The binder covers a patch of its target where several strands meet two loops, with exposed methionines and a proline lying near positively charged arginines. The target is the MurNAc-GlcNAc-specific EIIBC component of the Staphylococcus PTS system, and the sequence used may be just one domain of it.

Target sequence: MTKEQQLAERIIAAVGGMDNIDSVMNCMTRVRIKVLDENKVDDQELRHIDGVMGVIHDERIQVVVGPGTVNKVANHMAELSGVKLGDPIPHNHNDSEKNGL

Starting minibinder, 71 residues: QHYELFERLDDEELQRIFYEYAGRGFSFEEFDRVVEERIVPRLGVSEETRRRGADLFRRQFREFWDSYRAQ

Modelled complex:
């Protein structure tokens, strides 16, 4: 597993896991993550990940990882999610789903 | 490590300037100069914050610049 793949997985864990991620985008140096529950985001864990240079809390959580690295990190997160960057990540839509049987 | 300089930089502006300069045959040093002379002064960061992040900025963007140009 590459350094960038490890970085992506650590960021996912620190923001509460893939189940807490609505979508992932990126810009020049930052991964931009829309989360479902901000209370699950561990800001201090994010800031202590090797390769994370900063964290900004805005409408999205913005994790600064640097140019080039950001593309590899964001692409791996999208690969793990099964959707393209920017697309909403599907989650369990029916927590108490009934199948009618 | 935490670097305030990187949190304060405008990524959209950086992206525009980076690809304009790299795509038009400017040197990395010319790109770096624009960042130092026009972008960073507007951020209102302390001299310590600016200097602490400057070497990391150059290494990160030079590495990416060289990689981008090699394609």
């Amino acid at each position: 597993m590459t350094k960038e793949q490890q970085l992506a997985e650590r960021i996912i864990a620190a923001v509460g896991g893939m189940d807490n991620i609505d979508s992932v985008m990126n810009c020049m140096t930052r991964v931009r993550i829309k989360v479902l529950d901000e209370n699950k985001v561990d800001d201090q864990e994010l800031r202590h990940i090797d390769g994370v240079m900063g964290v900004i809390h805005d409408e999205r959580i913005q994790v600064v990882v640097g140019p080039g690295t950001v593309n590899k990190v964001a692409n791996h997160m999208a690969e793990l999610s099964g959707v393209k960057l920017g697309d909403p990540i599907p989650h369990n839509h029916n927590d108490s789903e009934k199948n009618g049987l | 490590q935490h670097y305030e300089l990187f949190e304060r930089l405008d990524d959209e502006e950086l992206q525009r300037i980076f690809y304009e300069y790299a795509g038009r045959g400017f040197s990395f040093e010319e790109f770096d100069r624009v960042v130092e002379e026009r972008i960073v002064p507007r951020l209102g960061v302390s001299e310590e914050t600016r200097r602490r992040g400057a070497d990391l900025f150059r290494r990160q963007f030079r590495e990416f610049w060289d990689s981008y140009r090699a394609q």

The binder meets this surface mainly with helices 1, 2 and 4. Every replacement below is in the binder, and each variant is built on and compared with the current lead, initially the starting design. All structures and outcomes here are a model's predictions, plausible but never measured.

Problem: What is the expected binding outcome of D55E with Q60L?

Solution: Binding is predicted to improve, and both replacements carry forward into the current lead. In helix 4, Leu60 rests against the target's Met53 and Pro67, as Gln60 did, and a nonpolar side chain plausibly suits them better. Position 55 makes no lasting contact either way, though its share cannot be separated out. Elsewhere, binder Leu14 gains contact with target Met28, while binder Phe6 leaves Met53.

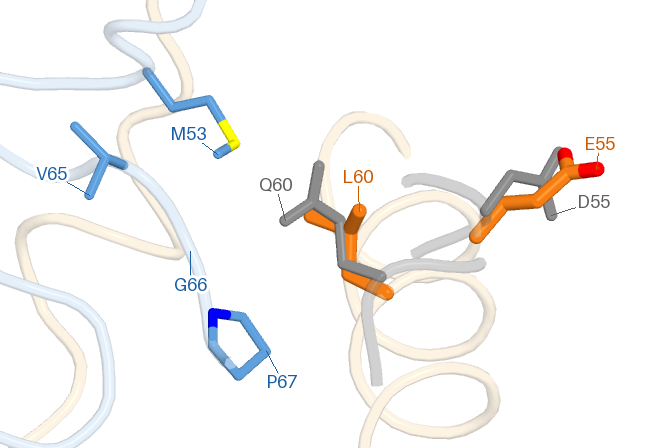
Q60L and D55E, with old side chains in gray, new ones in orange and target residues, including Met53 and Pro67, in blue. The close-ups each come from a single predicted structure, whose polar contacts are dashed; a bond that most other predictions lack is treated as absent in the text.

Problem: What would you expect E7L with D11V to do to binding strength, if anything?

Solution: Weaken it greatly, the model predicts. In helix 1, Glu7 forms a salt bridge with target Arg47 and a hydrogen bond to the backbone of target Val55. In helix 2, Asp11 hydrogen-bonds to the target's loop at Met28 and Thr29. The nonpolar replacements lose all of these bonds, which likely explains the drop.

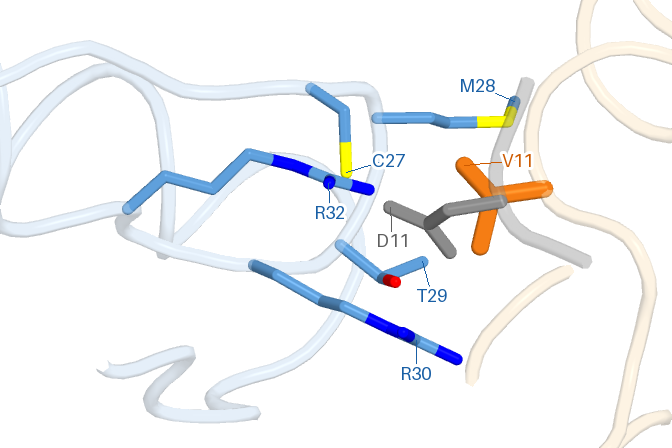
D11V beside target Cys27, Met28, Thr29 and Arg30.

Problem: Suppose someone swaps in L60E and F64L. Is that a predicted upgrade for binding?

Solution: No, a large predicted downgrade. Binder Phe64, in helix 4, spans the target's Met28, Pro67 and Gly68, whereas Leu64 reaches only Pro67. Glu60 keeps the contacts of Leu60 but puts a charge against nonpolar side chains. Either change could be costly.

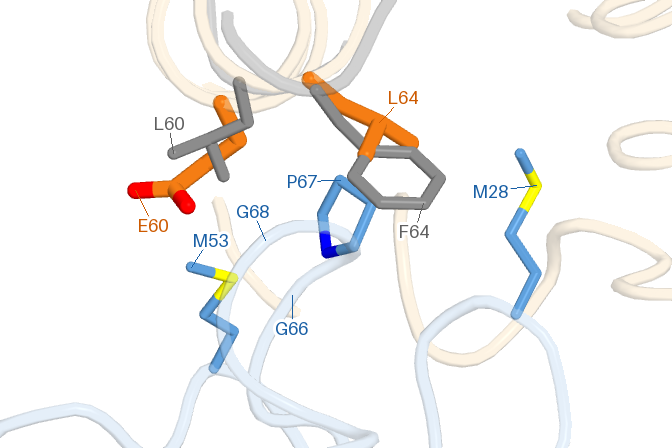
F64L and L60E with target Met28, Met53, Pro67 and Gly68.

Problem: What binding outcome is expected from R8D with F61Q?

Solution: Predicted binding is greatly diminished. In the current lead, Arg8 only grazes target Arg30, while Phe61 sits against the target's Met28, Thr29 and Pro67. The variant cannot be placed reliably, so blaming the lost aromatic ring is an inference from the old contacts.

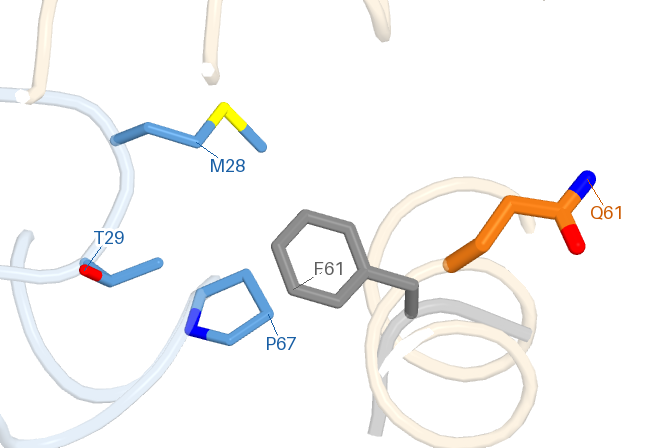
F61Q, overlaid on the current lead's pose, with target Met28, Thr29 and Pro67.

Problem: How would you expect Q1W with E12W to affect binding, if at all?

Solution: It is predicted to become much weaker. Binder Glu12 forms a salt bridge with target Arg32, whereas Trp12 leans on that arginine and target Cys27 without pairing the charge. Position 1 hardly meets the target in either form. The binder's Tyr3 and Leu56 also lose, respectively, a backbone hydrogen bond and a packing contact with target Met53.

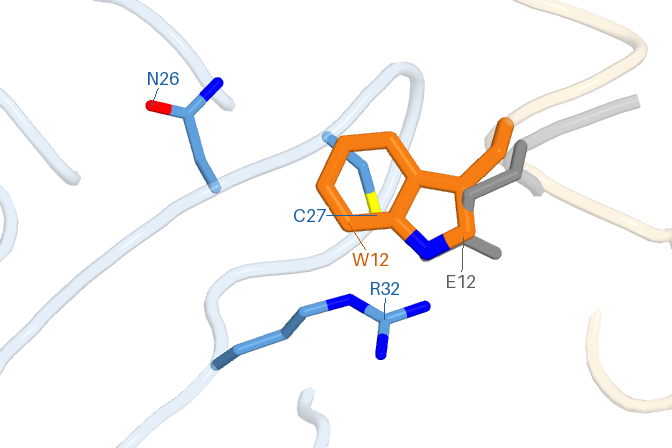
E12W near target Asn26, Cys27 and Arg32.

Problem: Say D11S and L60I go in. Would the model call that an upgrade?

Solution: No, a steep downgrade in predicted binding. No dependable bound structure emerges. Serine lacks the reach and charge that Asp11 brings to the target's loop, and isoleucine branches closer to the backbone than leucine, so either might disturb the fit.

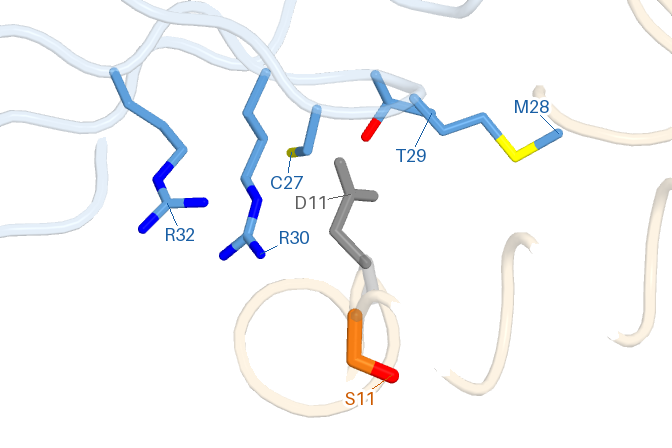
D11S with the target's Cys27 through Arg30, and Arg32.

Problem: What is the expected outcome for binding of D11W with F61M?

Solution: Much poorer predicted binding. The variant's position on the target is uncertain, so its contacts are unknown. Tryptophan may be too bulky for the site where Asp11 nestles, and methionine lacks the flat face that Phe61 offers the target.

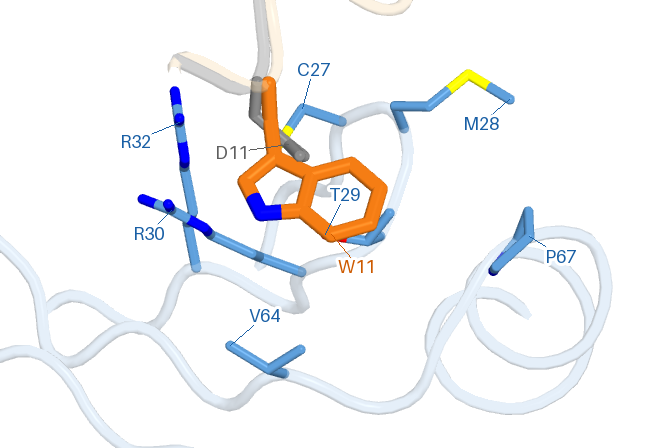
D11W, superimposed on the current lead's pose, with target residues including Met28, Thr29 and Arg30.

Problem: What, if anything, should we expect L9K with F64L to do to binding?

Solution: Weaken it sharply, according to the prediction. Binder Leu9, in the loop between helices 1 and 2, hydrogen-bonds to target Arg30 through its backbone. Lysine could in principle do the same, but the model finds no trustworthy arrangement. An unsettled loop and the loss of the Phe64 ring are both possible causes.

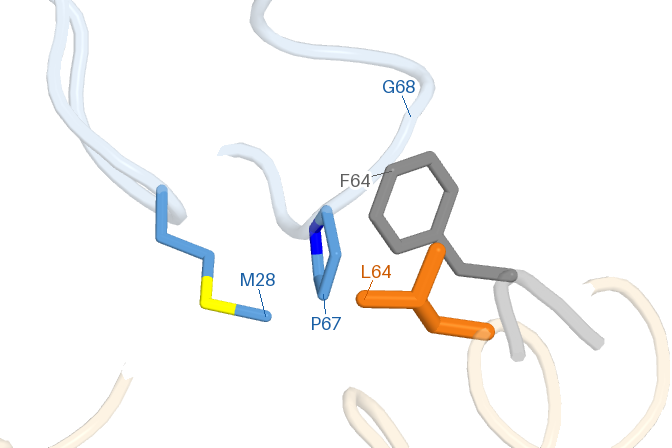
F64L with target Met28, Pro67 and Gly68.

Problem: Suppose the replacements are D11S and E12D. Should we expect an upgrade?

Solution: No, a major predicted downgrade. Ser11 keeps hydrogen bonds to the target's Met28 backbone and Thr29 side chain but loses the one to the Thr29 backbone. Asp12 retains the charge of Glu12 yet loses the salt bridge to target Arg32, suggesting that length matters too.

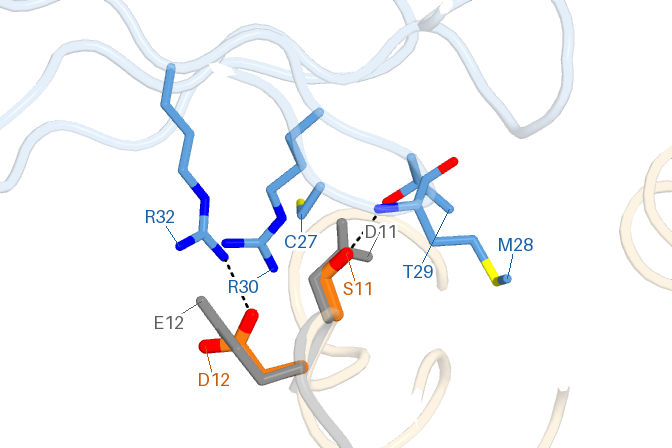
D11S and E12D with target residues including Met28, Thr29 and Arg32.

Problem: What binding outcome would you expect from L60I with F64W?

Solution: Predicted binding falls a long way. Ile60 still touches the target's Met53 and Pro67. Trp64 keeps target Pro67 and Gly68 but loses target Met28, as does binder Leu14. The larger ring may fit this spot less well, though the isoleucine could contribute.

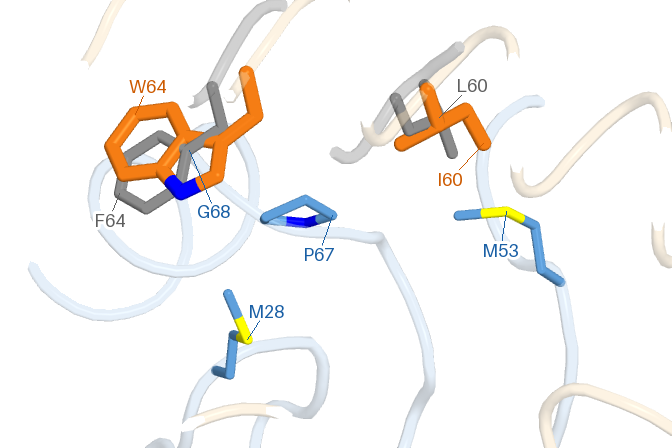
F64W and L60I with target Met28, Met53, Pro67 and Gly68.

Problem: What would you expect Q15T with F18M to do to binding strength?

Solution: Reduce it substantially, in the model. Both helix 2 positions still contact target Met28, but the shorter Thr15 lacks the hydrogen bond that Gln15 makes to its backbone. Binder Leu14 also loses Met28, and binder Asp11 stops packing against target Arg30, hinting at a looser fit.

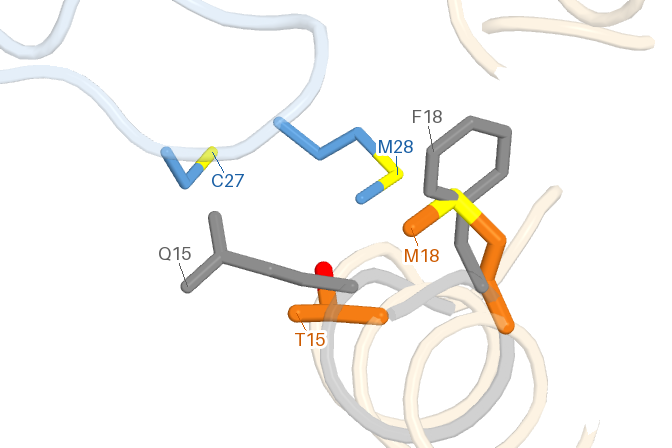
Q15T and F18M beside target Cys27 and Met28.

Problem: Imagine swapping in D11N and F61V. Is an upgrade predicted?

Solution: No, predicted binding is far worse. Asparagine resembles Asp11 in shape but is neutral, and valine is much smaller than Phe61. With no reliable model of the complex, lost charge and lost packing remain candidate explanations.

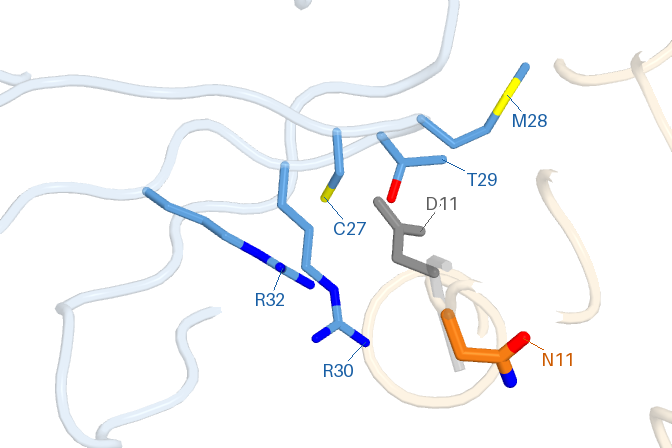
D11N, overlaid on the current lead's pose, with target Cys27 through Arg30.

Problem: What is the expected binding outcome of D11G with F61W?

Solution: Severely diminished binding is predicted. Again the binder finds no convincing placement. Glycine has no side chain to make the hydrogen bonds of Asp11, and tryptophan may crowd the space that Phe61 fills between the target's two loops.

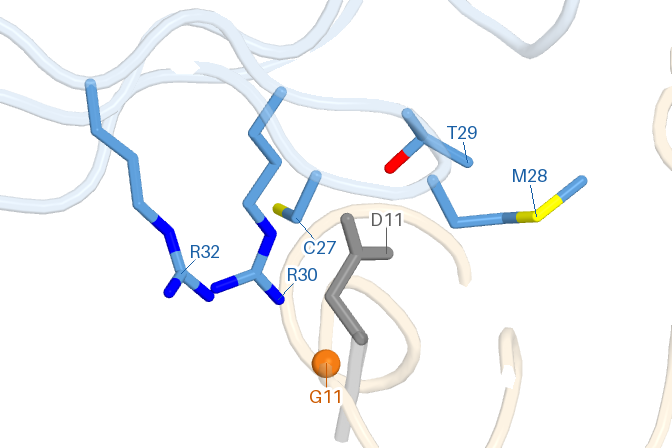
D11G, laid onto the current lead's pose, near target Met28, Thr29 and Arg30.

Problem: How do you expect binding to respond to L9E with Q15T?

Solution: The prediction is that it weakens greatly. In the current lead, Leu9 and Gln15 hydrogen-bond to target Arg30 and Met28, respectively. The variant's contacts cannot be read with confidence, but threonine may again miss the Met28 backbone, and a charge at position 9 may disturb the binder's loop.

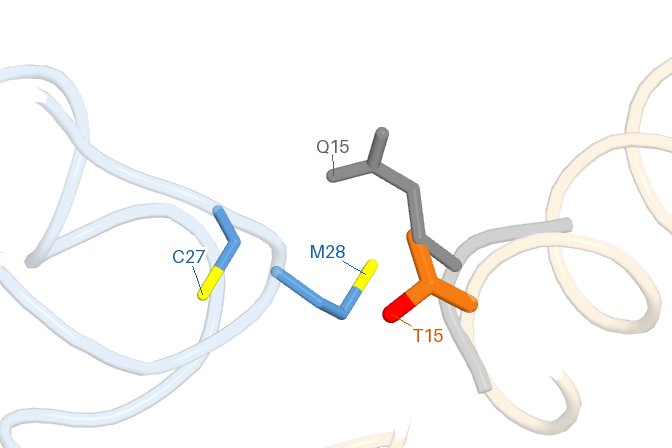
Q15T, superimposed on the current lead's pose, with target Cys27 and Met28.

Problem: Suppose E7L comes with D11S. Would that upgrade predicted binding?

Solution: No, it is a large predicted downgrade. Leu7 keeps a backbone hydrogen bond to target Arg30 but loses the bonds that Glu7 makes to target Arg47 and Val55. Ser11 has no stable contact this time, and the salt bridge from binder Glu12 to target Arg32 also disappears, leaving little of the polar network.

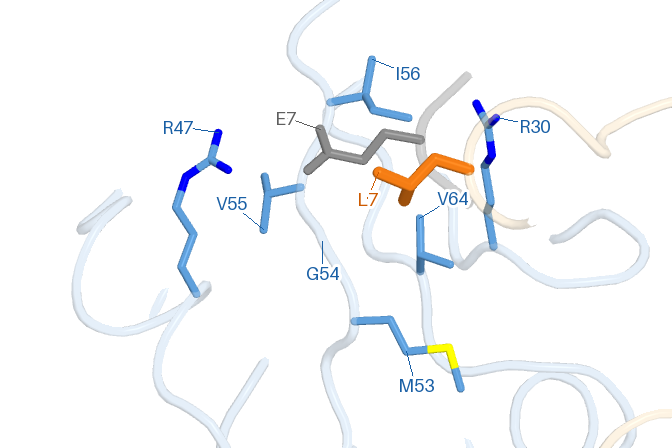
E7L among target residues including Arg30, Arg47, Val55 and Val64.

Problem: What outcome for binding is expected from Q1L with F18M?

Solution: Far weaker predicted binding. Position 1 gives up only a glancing touch on the target's Val52 and Met53, and Met18 contacts target Met28 as Phe18 did. These contacts do not explain so large a drop.

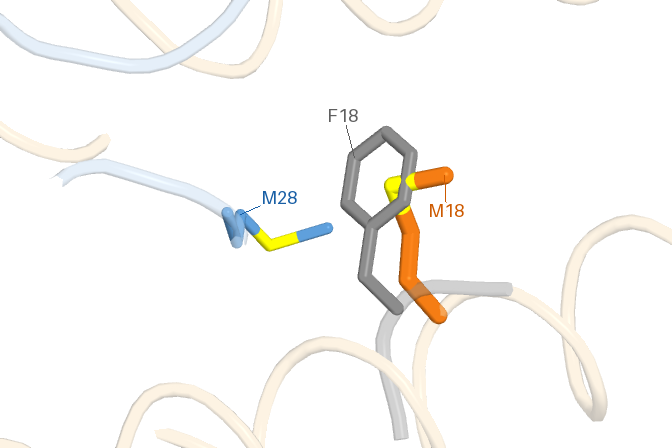
F18M next to target Met28.

Problem: What effect, if any, would you expect from Q15L with F18I?

Solution: A steep loss of predicted binding strength. Both new side chains lie against target Met28, but leucine cannot make the hydrogen bond of Gln15. Binder Glu12 also loses its salt bridge to target Arg32. Nonpolar contact with Met28 is apparently not enough by itself.

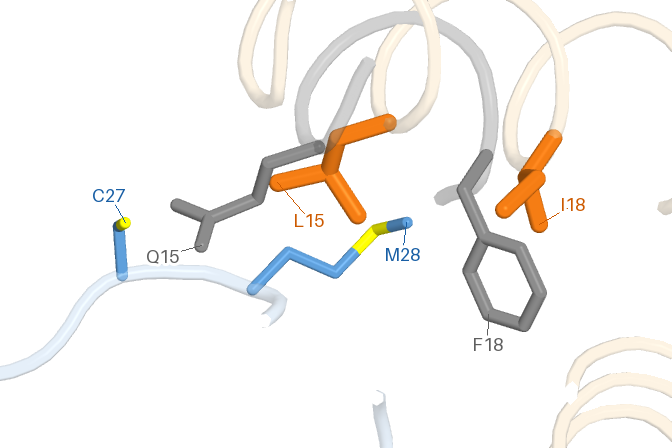
Q15L and F18I with target Cys27 and Met28.

Problem: Say someone swaps in L5F and D32E. Is that an expected upgrade?

Solution: Yes, a predicted upgrade, and both replacements are kept. Neither binder position 5, in helix 1, nor position 32, in helix 3, has a persistent target contact before or after, so the contacts offer no explanation. An effect on the binder's own fold is possible.

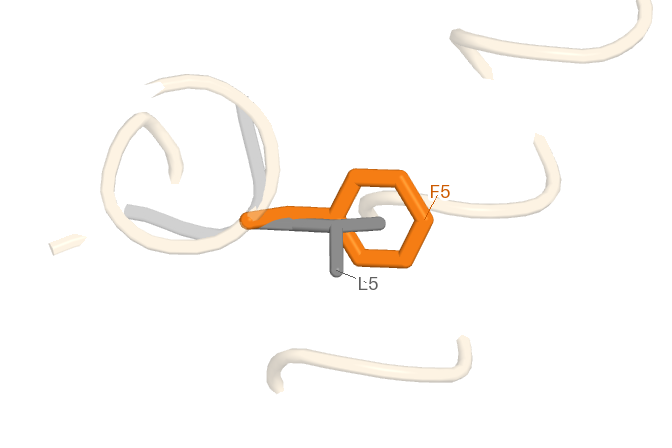
L5F, with no target residue near enough to be drawn.

This last variant is the best design overall. It carries L5F, D32E, D55E and Q60L, and is predicted to bind far better than the starting design.

Final sequence: QHYEFFERLDDEELQRIFYEYAGRGFSFEEFERVVEERIVPRLGVSEETRRRGAELFRRLFREFWDSYRAQ

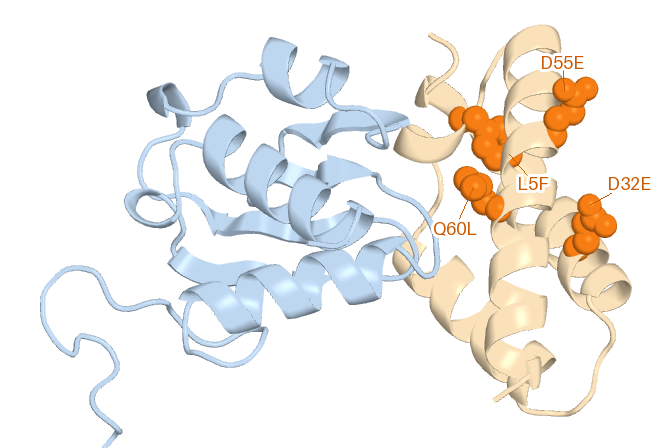
The final complex, with the target in pale blue, the binder in pale orange and side chains that differ from the start as orange spheres.

So what does this target want? Replacements always come in pairs here, so lessons about single positions are inferences. The predictions favor three acidic binder residues: Glu7 to pair with target Arg47, Glu12 to reach target Arg32, and Asp11 to hydrogen-bond along the target's backbone from Met28 to Arg30. Binder Gln15 adds a bond to the Met28 backbone, while the backbones of binder Phe6, Glu7 and Leu9 hold Arg30.

Beside this polar network, the predictions favor closely fitted nonpolar side chains. The binder's Phe18, Phe61 and Phe64 gather around target Met28, with the latter two also covering target Pro67, and binder Leu60 bridges Pro67 and target Met53.

The changes to avoid, as modelled, are shortening or neutralizing the three acids, putting a charge at position 9 or 60, removing the amide at 15, and trading those three phenylalanines for smaller, more flexible or bulkier side chains.